# Antibody variants against the copper chaperone PCu(A)C

The target is PCu(A)C, a copper chaperone from Thalassotalea, and the sequence may cover only one domain. The site is a surface of strands and adjoining loops, engaged by both the heavy chain (HC) and light chain (LC) of an antibody Fv. Every structure and binding outcome here is computed, not measured.

Target sequence: MKKILSLAFALFTFDIAAHHLIIEQPYAKETIPGSKVNSAYMVINNHSDKSLKLLSVTSPISDRIELHEHTFVDQMMKMQQVDAITIEAGDYVALQPHGYHLMIFKPKQALKAGKEIELSLYFDDGSTATIKVPVVGLSKKSNP

Starting Fv: VH: EVQLVESGGGLIQPGGSLRLSCAASGFTLSSFYMSWVRQAPGKGLEWVSVIDSGGKTYYADSVKGRFTISRDNSKNTLYLQMSSLRAEDTAVYYCARGGQRIFEYWGQGTMVTVSS VL: DIQMTQSPFTLSASVGDRVTITCRASQSFFVNVNWYQQKPGKAPKLLIYANRILVSGVPSRFSGSESGTDFTLTISSLQPEDFATYYCQQRYKGEWTFGQGTKVEIK

Here is the predicted structure of the unmutated complex.
Amino acid sequence: MKKILSLAFALFTFDIAAHHLIIEQPYAKETIPGSKVNSAYMVINNHSDKSLKLLSVTSPISDRIELHEHTFVDQMMKMQQVDAITIEAGDYVALQPHGYHLMIFKPKQALKAGKEIELSLYFDDGSTATIKVPVVGLSKKSNP
Amino acid sequence: EVQLVESGGGLIQPGGSLRLSCAASGFTLSSFYMSWVRQAPGKGLEWVSVIDSGGKTYYADSVKGRFTISRDNSKNTLYLQMSSLRAEDTAVYYCARGGQRIFEYWGQGTMVTVSS
Amino acid sequence: DIQMTQSPFTLSASVGDRVTITCRASQSFFVNVNWYQQKPGKAPKLLIYANRILVSGVPSRFSGSESGTDFTLTISSLQPEDFATYYCQQRYKGEWTFGQGTKVEIK
Repeated sequence: MKKILSLAFALFTFDIAAHHLIIEQPYAKETIPGSKVNSAYMVINNHSDKSLKLLSVTSPISDRIELHEHTFVDQMMKMQQVDAITIEAGDYVALQPHGYHLMIFKPKQALKAGKEIELSLYFDDGSTATIKVPVVGLSKKSNP
Repeated sequence: EVQLVESGGGLIQPGGSLRLSCAASGFTLSSFYMSWVRQAPGKGLEWVSVIDSGGKTYYADSVKGRFTISRDNSKNTLYLQMSSLRAEDTAVYYCARGGQRIFEYWGQGTMVTVSS
Repeated sequence: DIQMTQSPFTLSASVGDRVTITCRASQSFFVNVNWYQQKPGKAPKLLIYANRILVSGVPSRFSGSESGTDFTLTISSLQPEDFATYYCQQRYKGEWTFGQGTKVEIK
């Protein structure tokens, strides 16, 4: 009896599927000559019924990628690293200029418009999203 | 199917109190931001209050100190306790799921009329 | 306080017209704007989020764009079901703000 129940458990393995996250409009800015930092942006839409936190991002192109936030304090732009970005259930967060963004430090090669980089996003529930991110030039809107 | 049904509206005199309810179905209310948004007759939308998934509450300046948002997770119901009501509080009150950035799902609203 | 100044307040148009509605954010930096449609006697319906991303099932004649502090909803070819009031909305910190609304009426 117990052996049959144990076998039934093995036949119904619990699949820990990734949450229904959709990454919209990802892009990274091309490297400005002389700069050792690049930025990346996207919209993260959480279609699940659980709040999620983006904890970290990795890429083959850099050993150091950080989550950052721009805010205005007394009309001065401040930038600070954050430990996580929360995306509530049924809602979105935009990583955008003058808001949340990814800082890519010392990329192993210059990011050129028309190329792609790969980002892997790690969430607090243990799920991962790996995306291909186009590199765009001076303006995102002019990306033919 | 996500559904939100508001109730508890009605006619009340200035200075009175009223509690609005929003019964939620098709989702677990405590997993989401929940919100109240109002619309005076012939006017635009105005946010009133938001409760985040962790229970932190936010209020528009026009209602702060007079209105209290709360929820009863066992009944899957959102509340708005209104006190010291004024004529300018006259509006249709909508319950909405969301409020981190968007108000994704809306109820049909309940009318509150504050009249002397 | 954050303000969203929406224009025009009322717009008369014919079926097939291109319609443009603008919201201006009072802060001088980039912001995320969401757009809602409301028909008389009905609750609002989300159309666009994050300036330009269409909600699933929203017709492609709807589009959003931004330039500086100006945010635009465009209907490329107005249809009979598009006669409604449109609202922009944003959140900044603990403050949620709607524009005043634009009523699109039949000419």

Numbering runs sequentially along each chain. Binder residues carry HC or LC, and all others are the target's. Initially, the HC loops meet Asp49 and the stretch from Thr86 to Tyr92, while the LC reaches Glu24, Val43, Phe72, Tyr92, Gln96 and His98. Each variant is built on and compared with the reference, the best design so far.

## HC Ser31 to Leu, Phe32 to Ser, Gln100 to Arg and Arg101 to His

By the model's reckoning, this variant binds more weakly than the reference. HC Leu31 packs against Asp49, but HC Ser32 gives up the ring's contacts with Asp49, Ala89 and Gly90. HC Arg100 trades hydrogen bonds to the Thr86 and Glu88 backbone for a Glu88 salt bridge, while HC His101 keeps the old contacts. HC Ile102 also loses Asp91. The lost contacts may outweigh the new charge pair, though no mutation is isolated.

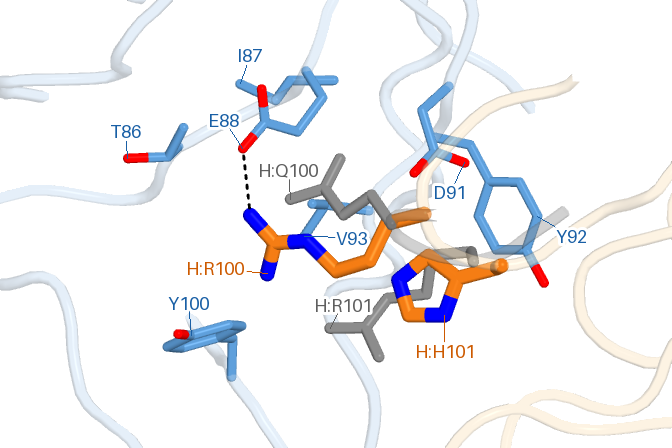
HC Gln100 to Arg and Arg101 to His near Glu88, Asp91 and Tyr92, with old side chains gray, new ones orange and target residues blue. In every panel, a dashed line is a polar contact in that particular model; only those that persist from model to model count as bonds in the text.

## HC Ser31 to Met and Arg101 to Glu; LC Asn34 to Asp and Arg52 to Gln

These mutations sharply reduce predicted binding, and the model cannot place the binder reliably. In the reference, HC Arg101 sits at Asp91 and Tyr92, and LC Asn34 hydrogen-bonds to Tyr92. Adding acids so near Asp91 could be repulsive, but without a trustworthy structure that is conjecture.

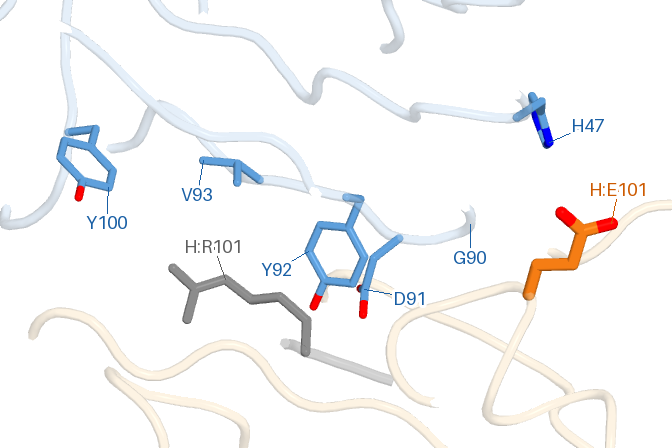
HC Arg101 to Glu, laid onto the earlier design's pose near Asp91 and Tyr92.

## HC Phe32 to Trp

This variant is predicted to be strongly affinity-lowering, again with no dependable pose. HC Phe32, in CDR-H1, lies against Asp49, Ala89 and Gly90. The larger indole may not fit so close to the target's backbone.

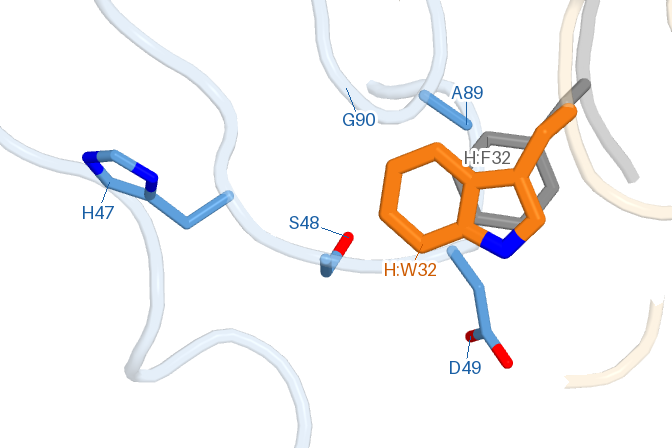
HC Phe32 to Trp beside Asp49, Ala89 and Gly90.

## LC Phe30 to His

With this mutation in place, predicted binding rises. In CDR-L1, the phenylalanine only rests against His98. LC His30 hydrogen-bonds to Glu69 and the His70 backbone, pairs backbone to backbone with His98, and packs against Glu69, Gly99 and Tyr100. Imidazole can donate and accept hydrogen bonds, which probably suits this polar patch better than a phenyl ring. The variant becomes the reference.

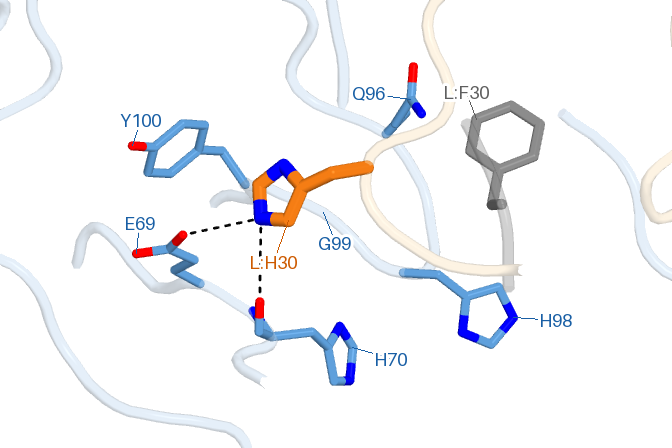
LC Phe30 to His near Glu69, His70 and His98, with the old binder laid onto the new pose.

## HC Phe32 to Tyr

With tyrosine here, the binder is expected to grip about as well as before. The ring covers the same Asp49, Ala89 and Gly90, and its hydroxyl finds no partner. Elsewhere, LC Tyr49 gains a hydrogen bond to Glu24 without evident benefit. The reference keeps phenylalanine.

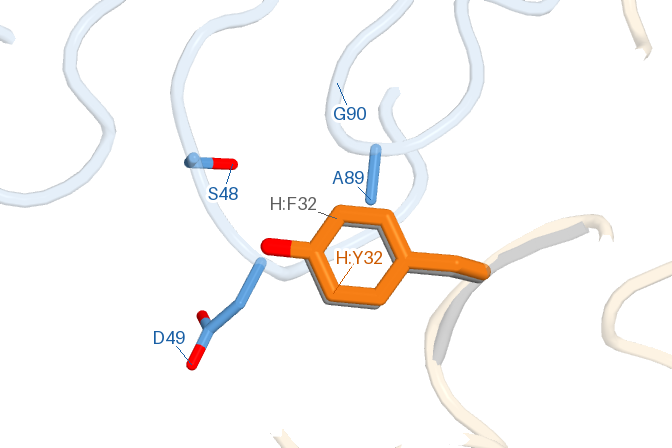
HC Phe32 to Tyr beside Asp49, Ala89 and Gly90.

## LC Asn32 to Thr

The model judges this variant a weaker binder. Both side chains pack against Tyr92 from CDR-L1, and threonine adds a hydrogen bond to Gln96. These contacts do not explain the decline, and the mutation is not kept.

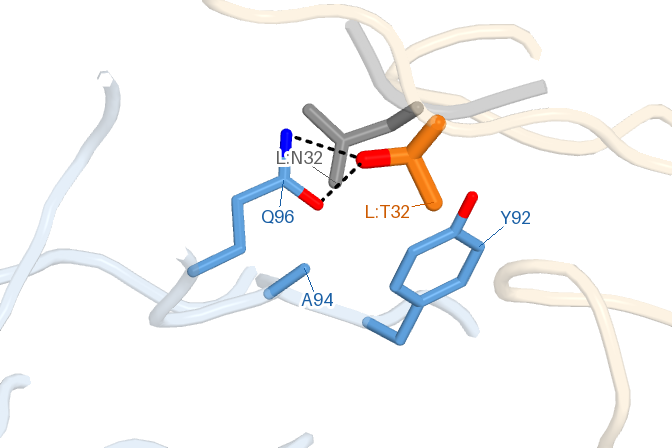
LC Asn32 to Thr near Tyr92 and Gln96.

## HC Ile102 to Leu and Glu104 to Lys

This CDR-H3 pair boosts computed binding. HC Leu102 repeats isoleucine's backbone hydrogen bond to Asp91 and its packing on Asp91 and Tyr92. HC Glu104 only grazes Gly90, and lysine makes no lasting contact. LC Tyr49 picks up its bond to Glu24. A better leucine fit or less negative charge near Asp91 could be responsible, but the contacts cannot separate them. Both mutations carry forward.

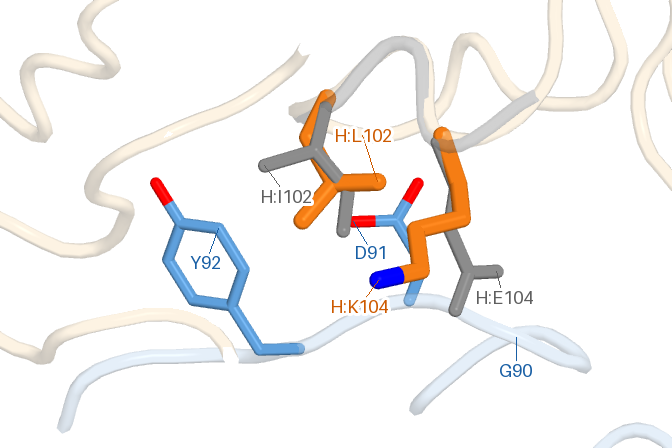
HC Ile102 to Leu and Glu104 to Lys near Gly90, Asp91 and Tyr92.

## LC Asn34 to Phe

The prediction marks this variant as heavily affinity-lowering. Phenylalanine still packs against Tyr92 but cannot make asparagine's hydrogen bond to it. HC Gln100 also loses its hold on Thr86 and Glu88, suggesting that the bulky ring shifts the fit of both chains.

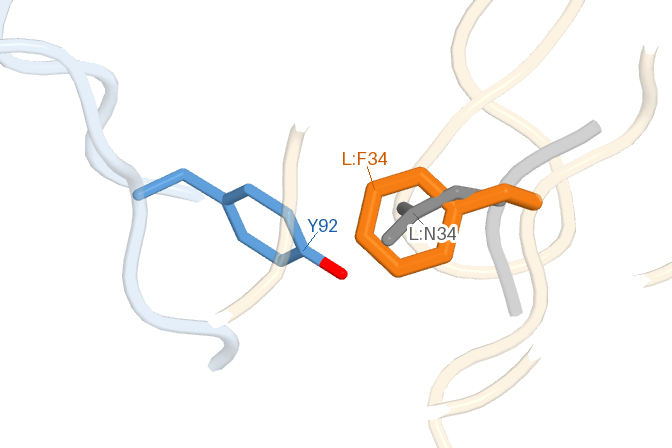
LC Asn34 to Phe beside Tyr92.

## LC Val31 to Ile, Asn32 to Thr, Val55 to His and Arg91 to His

With these in place, modelled binding goes up. LC Ile31 keeps the backbone hydrogen bond to Gln96. LC Thr32 hydrogen-bonds to Tyr92, whereas asparagine in this reference bonds to Gln96. LC positions 55 and 91 make no stable target contact before or after.

Elsewhere, LC Asn51 bonds to Gln96, and HC Arg101 gains a salt bridge to Asp91 and a bond to the Tyr92 backbone. HC Ser53 and HC Gln100 give up hydrogen bonds around Glu88. A firmer hold on Asp91 and Tyr92 plausibly outweighs that loss. Threonine alone fared worse on an earlier reference, so the credit belongs to the set, which is carried forward.

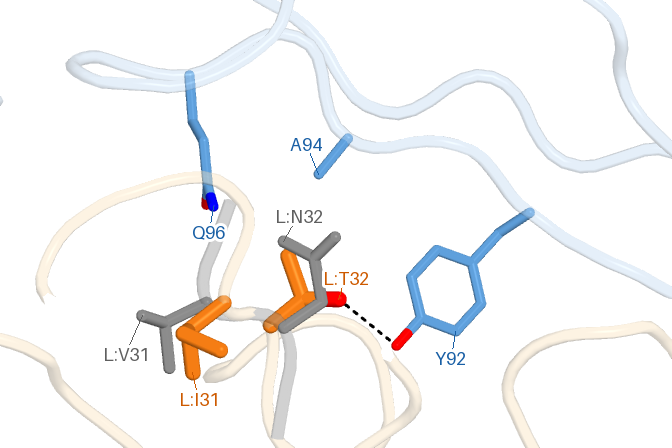
LC Asn32 to Thr and Val31 to Ile near Tyr92 and Gln96.

## HC Phe32 to Tyr; LC Glu95 to Lys

This binder's predicted grip is about the same as the reference's. Tyrosine again reproduces the packing on Asp49, Ala89 and Gly90, and neither residue at LC position 95 engages the target. Neither mutation is kept.

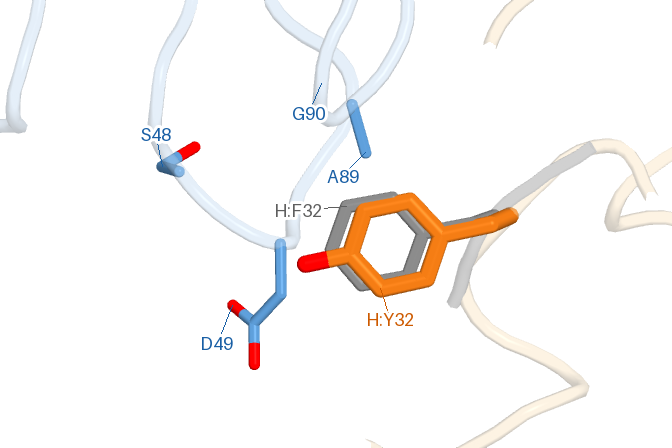
HC Phe32 to Tyr near Asp49, Ala89 and Gly90.

## LC Ser28 to Thr, Phe29 to Tyr, Tyr49 to Ser and Ile53 to Arg

By the model's estimate, this variant is a much weaker binder. LC positions 28 and 29 change little in their contacts. In the framework, LC Ser49 still touches Tyr92 but loses tyrosine's hydrogen bonds to Glu24 and Asn45. LC Arg53 forms a salt bridge with Glu24 and bonds to Asn45 and His47, but abandons Gln25 and Val43. The HC Arg101 salt bridge and the LC Asn51 bond to Gln96 also disappear. The new polar contacts apparently cannot compensate.

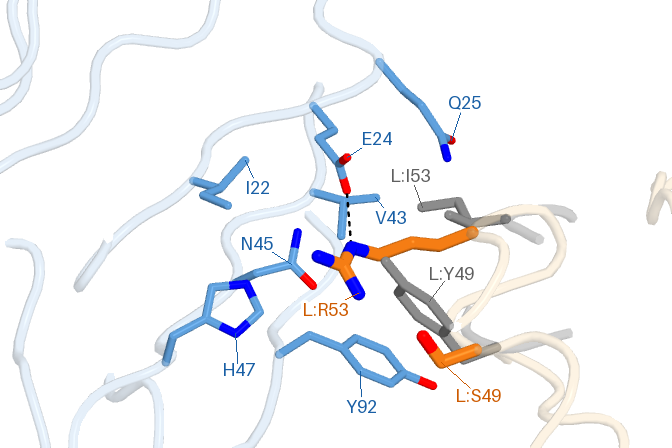
LC Ile53 to Arg and Tyr49 to Ser near Glu24, Val43, Asn45 and Tyr92.

## LC Phe29 to Leu and Tyr49 to Arg

This pair leaves predicted binding essentially unchanged. LC Leu29 keeps Phe72 and Met77, exchanging His98 for His70 and Thr71. LC Arg49 loses Asn45 but forms a salt bridge with Glu24 and still packs on Tyr92. Unlike serine, arginine is long enough to span both, which may explain the tolerance. The reference stands.

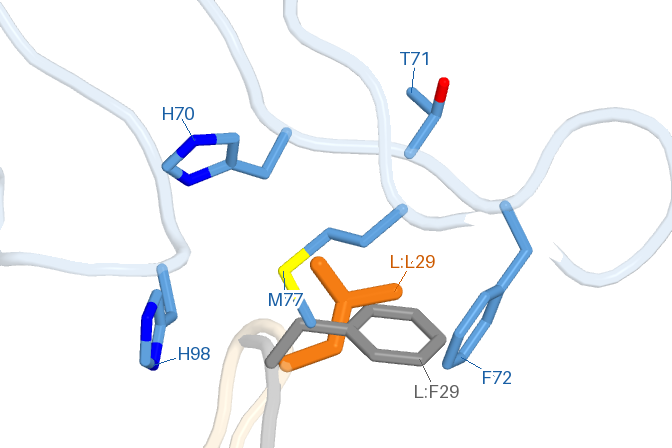
LC Phe29 to Leu near His70, Phe72, Met77 and His98.

## HC Gly54 to Asp

This variant is modelled as affinity-preserving. Neither residue at this CDR-H2 position holds a contact with the target, so the added charge probably faces solvent. It is not adopted.

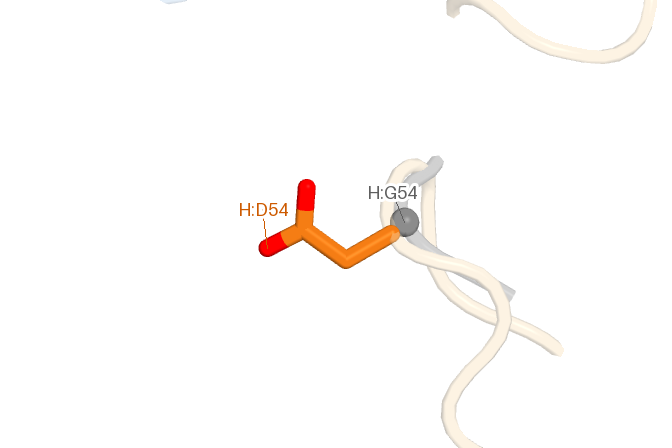
HC Gly54 to Asp, with no target residue close enough to draw.

## HC Tyr33 to Trp, Ser53 to Gln and Leu102 to Ser; LC Ala50 to Val

With these mutations, computed binding falls steeply. HC Trp33 stays on Glu88, and HC Gln53 finds a hydrogen bond to Ser51. However, HC Ser102 hardly reaches Asp91 and Tyr92, and LC Val50 loses alanine's backbone bond to Tyr92. LC Thr32 and LC Asn34 stop packing on that ring, and the HC Arg101 salt bridge breaks. A disrupted fit around Tyr92 is the likely cause, though no single mutation can be blamed.

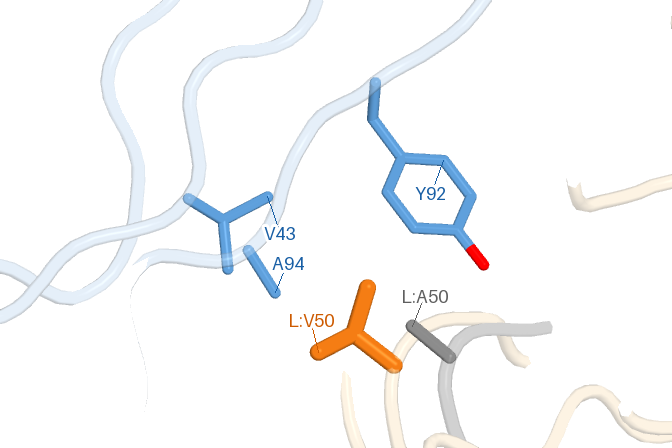
LC Ala50 to Val near Val43, Tyr92 and Ala94.

## HC Lys56 to Asn

The binder is predicted to hold the target about equally well with this mutation. Both residues at this CDR-H2 position stay clear of the interface, and the reference is unchanged.

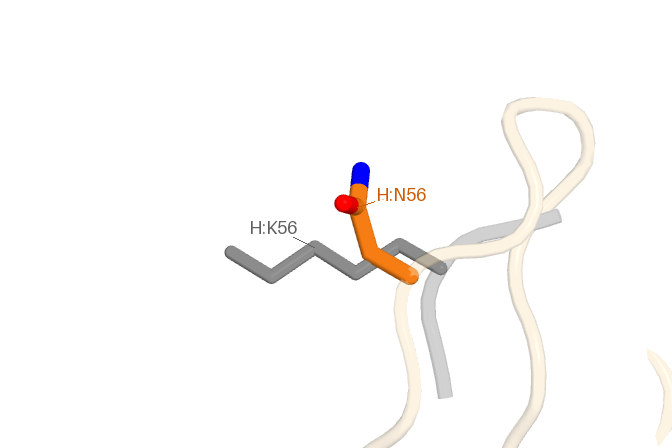
HC Lys56 to Asn, with no target residue within drawing range.

## The resulting design and what the predictions favor

The best design carries HC Leu102 and Lys104 with LC His30, Ile31, Thr32, His55 and His91. It is predicted to bind far better than the starting Fv, through a confidently modelled interface.

Final Fv: VH: EVQLVESGGGLIQPGGSLRLSCAASGFTLSSFYMSWVRQAPGKGLEWVSVIDSGGKTYYADSVKGRFTISRDNSKNTLYLQMSSLRAEDTAVYYCARGGQRLFKYWGQGTMVTVSS VL: DIQMTQSPFTLSASVGDRVTITCRASQSFHITVNWYQQKPGKAPKLLIYANRILHSGVPSRFSGSESGTDFTLTISSLQPEDFATYYCQQHYKGEWTFGQGTKVEIK

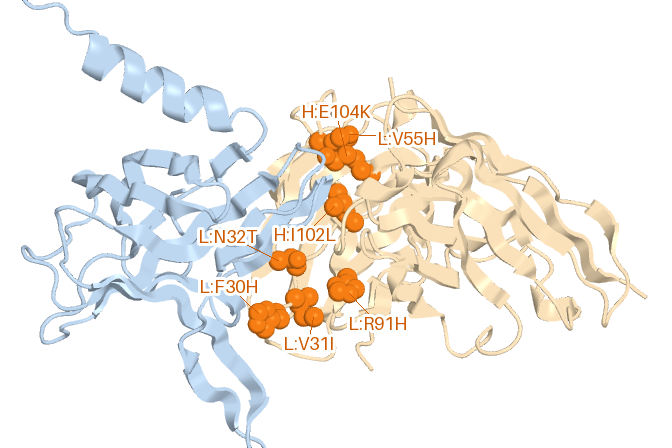
The whole final complex, with the target pale blue, the binder pale orange and side chains that differ from the start as orange spheres.

The predictions favor an interface centered on Asp91 and Tyr92. HC Arg101 supplies positive charge for Asp91, and HC Leu102 supplies aliphatic packing. Around Tyr92, the preferred side chains are compact: hydrogen-bonding LC Asn34, small LC Ala50, and LC Thr32 in the company of its accompanying mutations.

On the flanks, the models favor histidine at LC position 30 for the Glu69 patch, and phenylalanine or tyrosine at HC position 32 over Ala89 and Gly90. The best design also keeps hydrophobic side chains at LC positions 29 and 53, against Phe72 and Val43, and a long one at LC position 49 that reaches both Glu24 and Tyr92.

The predictions argue against tryptophan at HC position 32 and a bulky ring at LC position 34. Less certainly, since these mutations came in groups, they disfavor acids near Asp91 and serine in place of large packing residues. A new salt bridge at the edge is not expected to repay a loosened hold on Asp91 and Tyr92.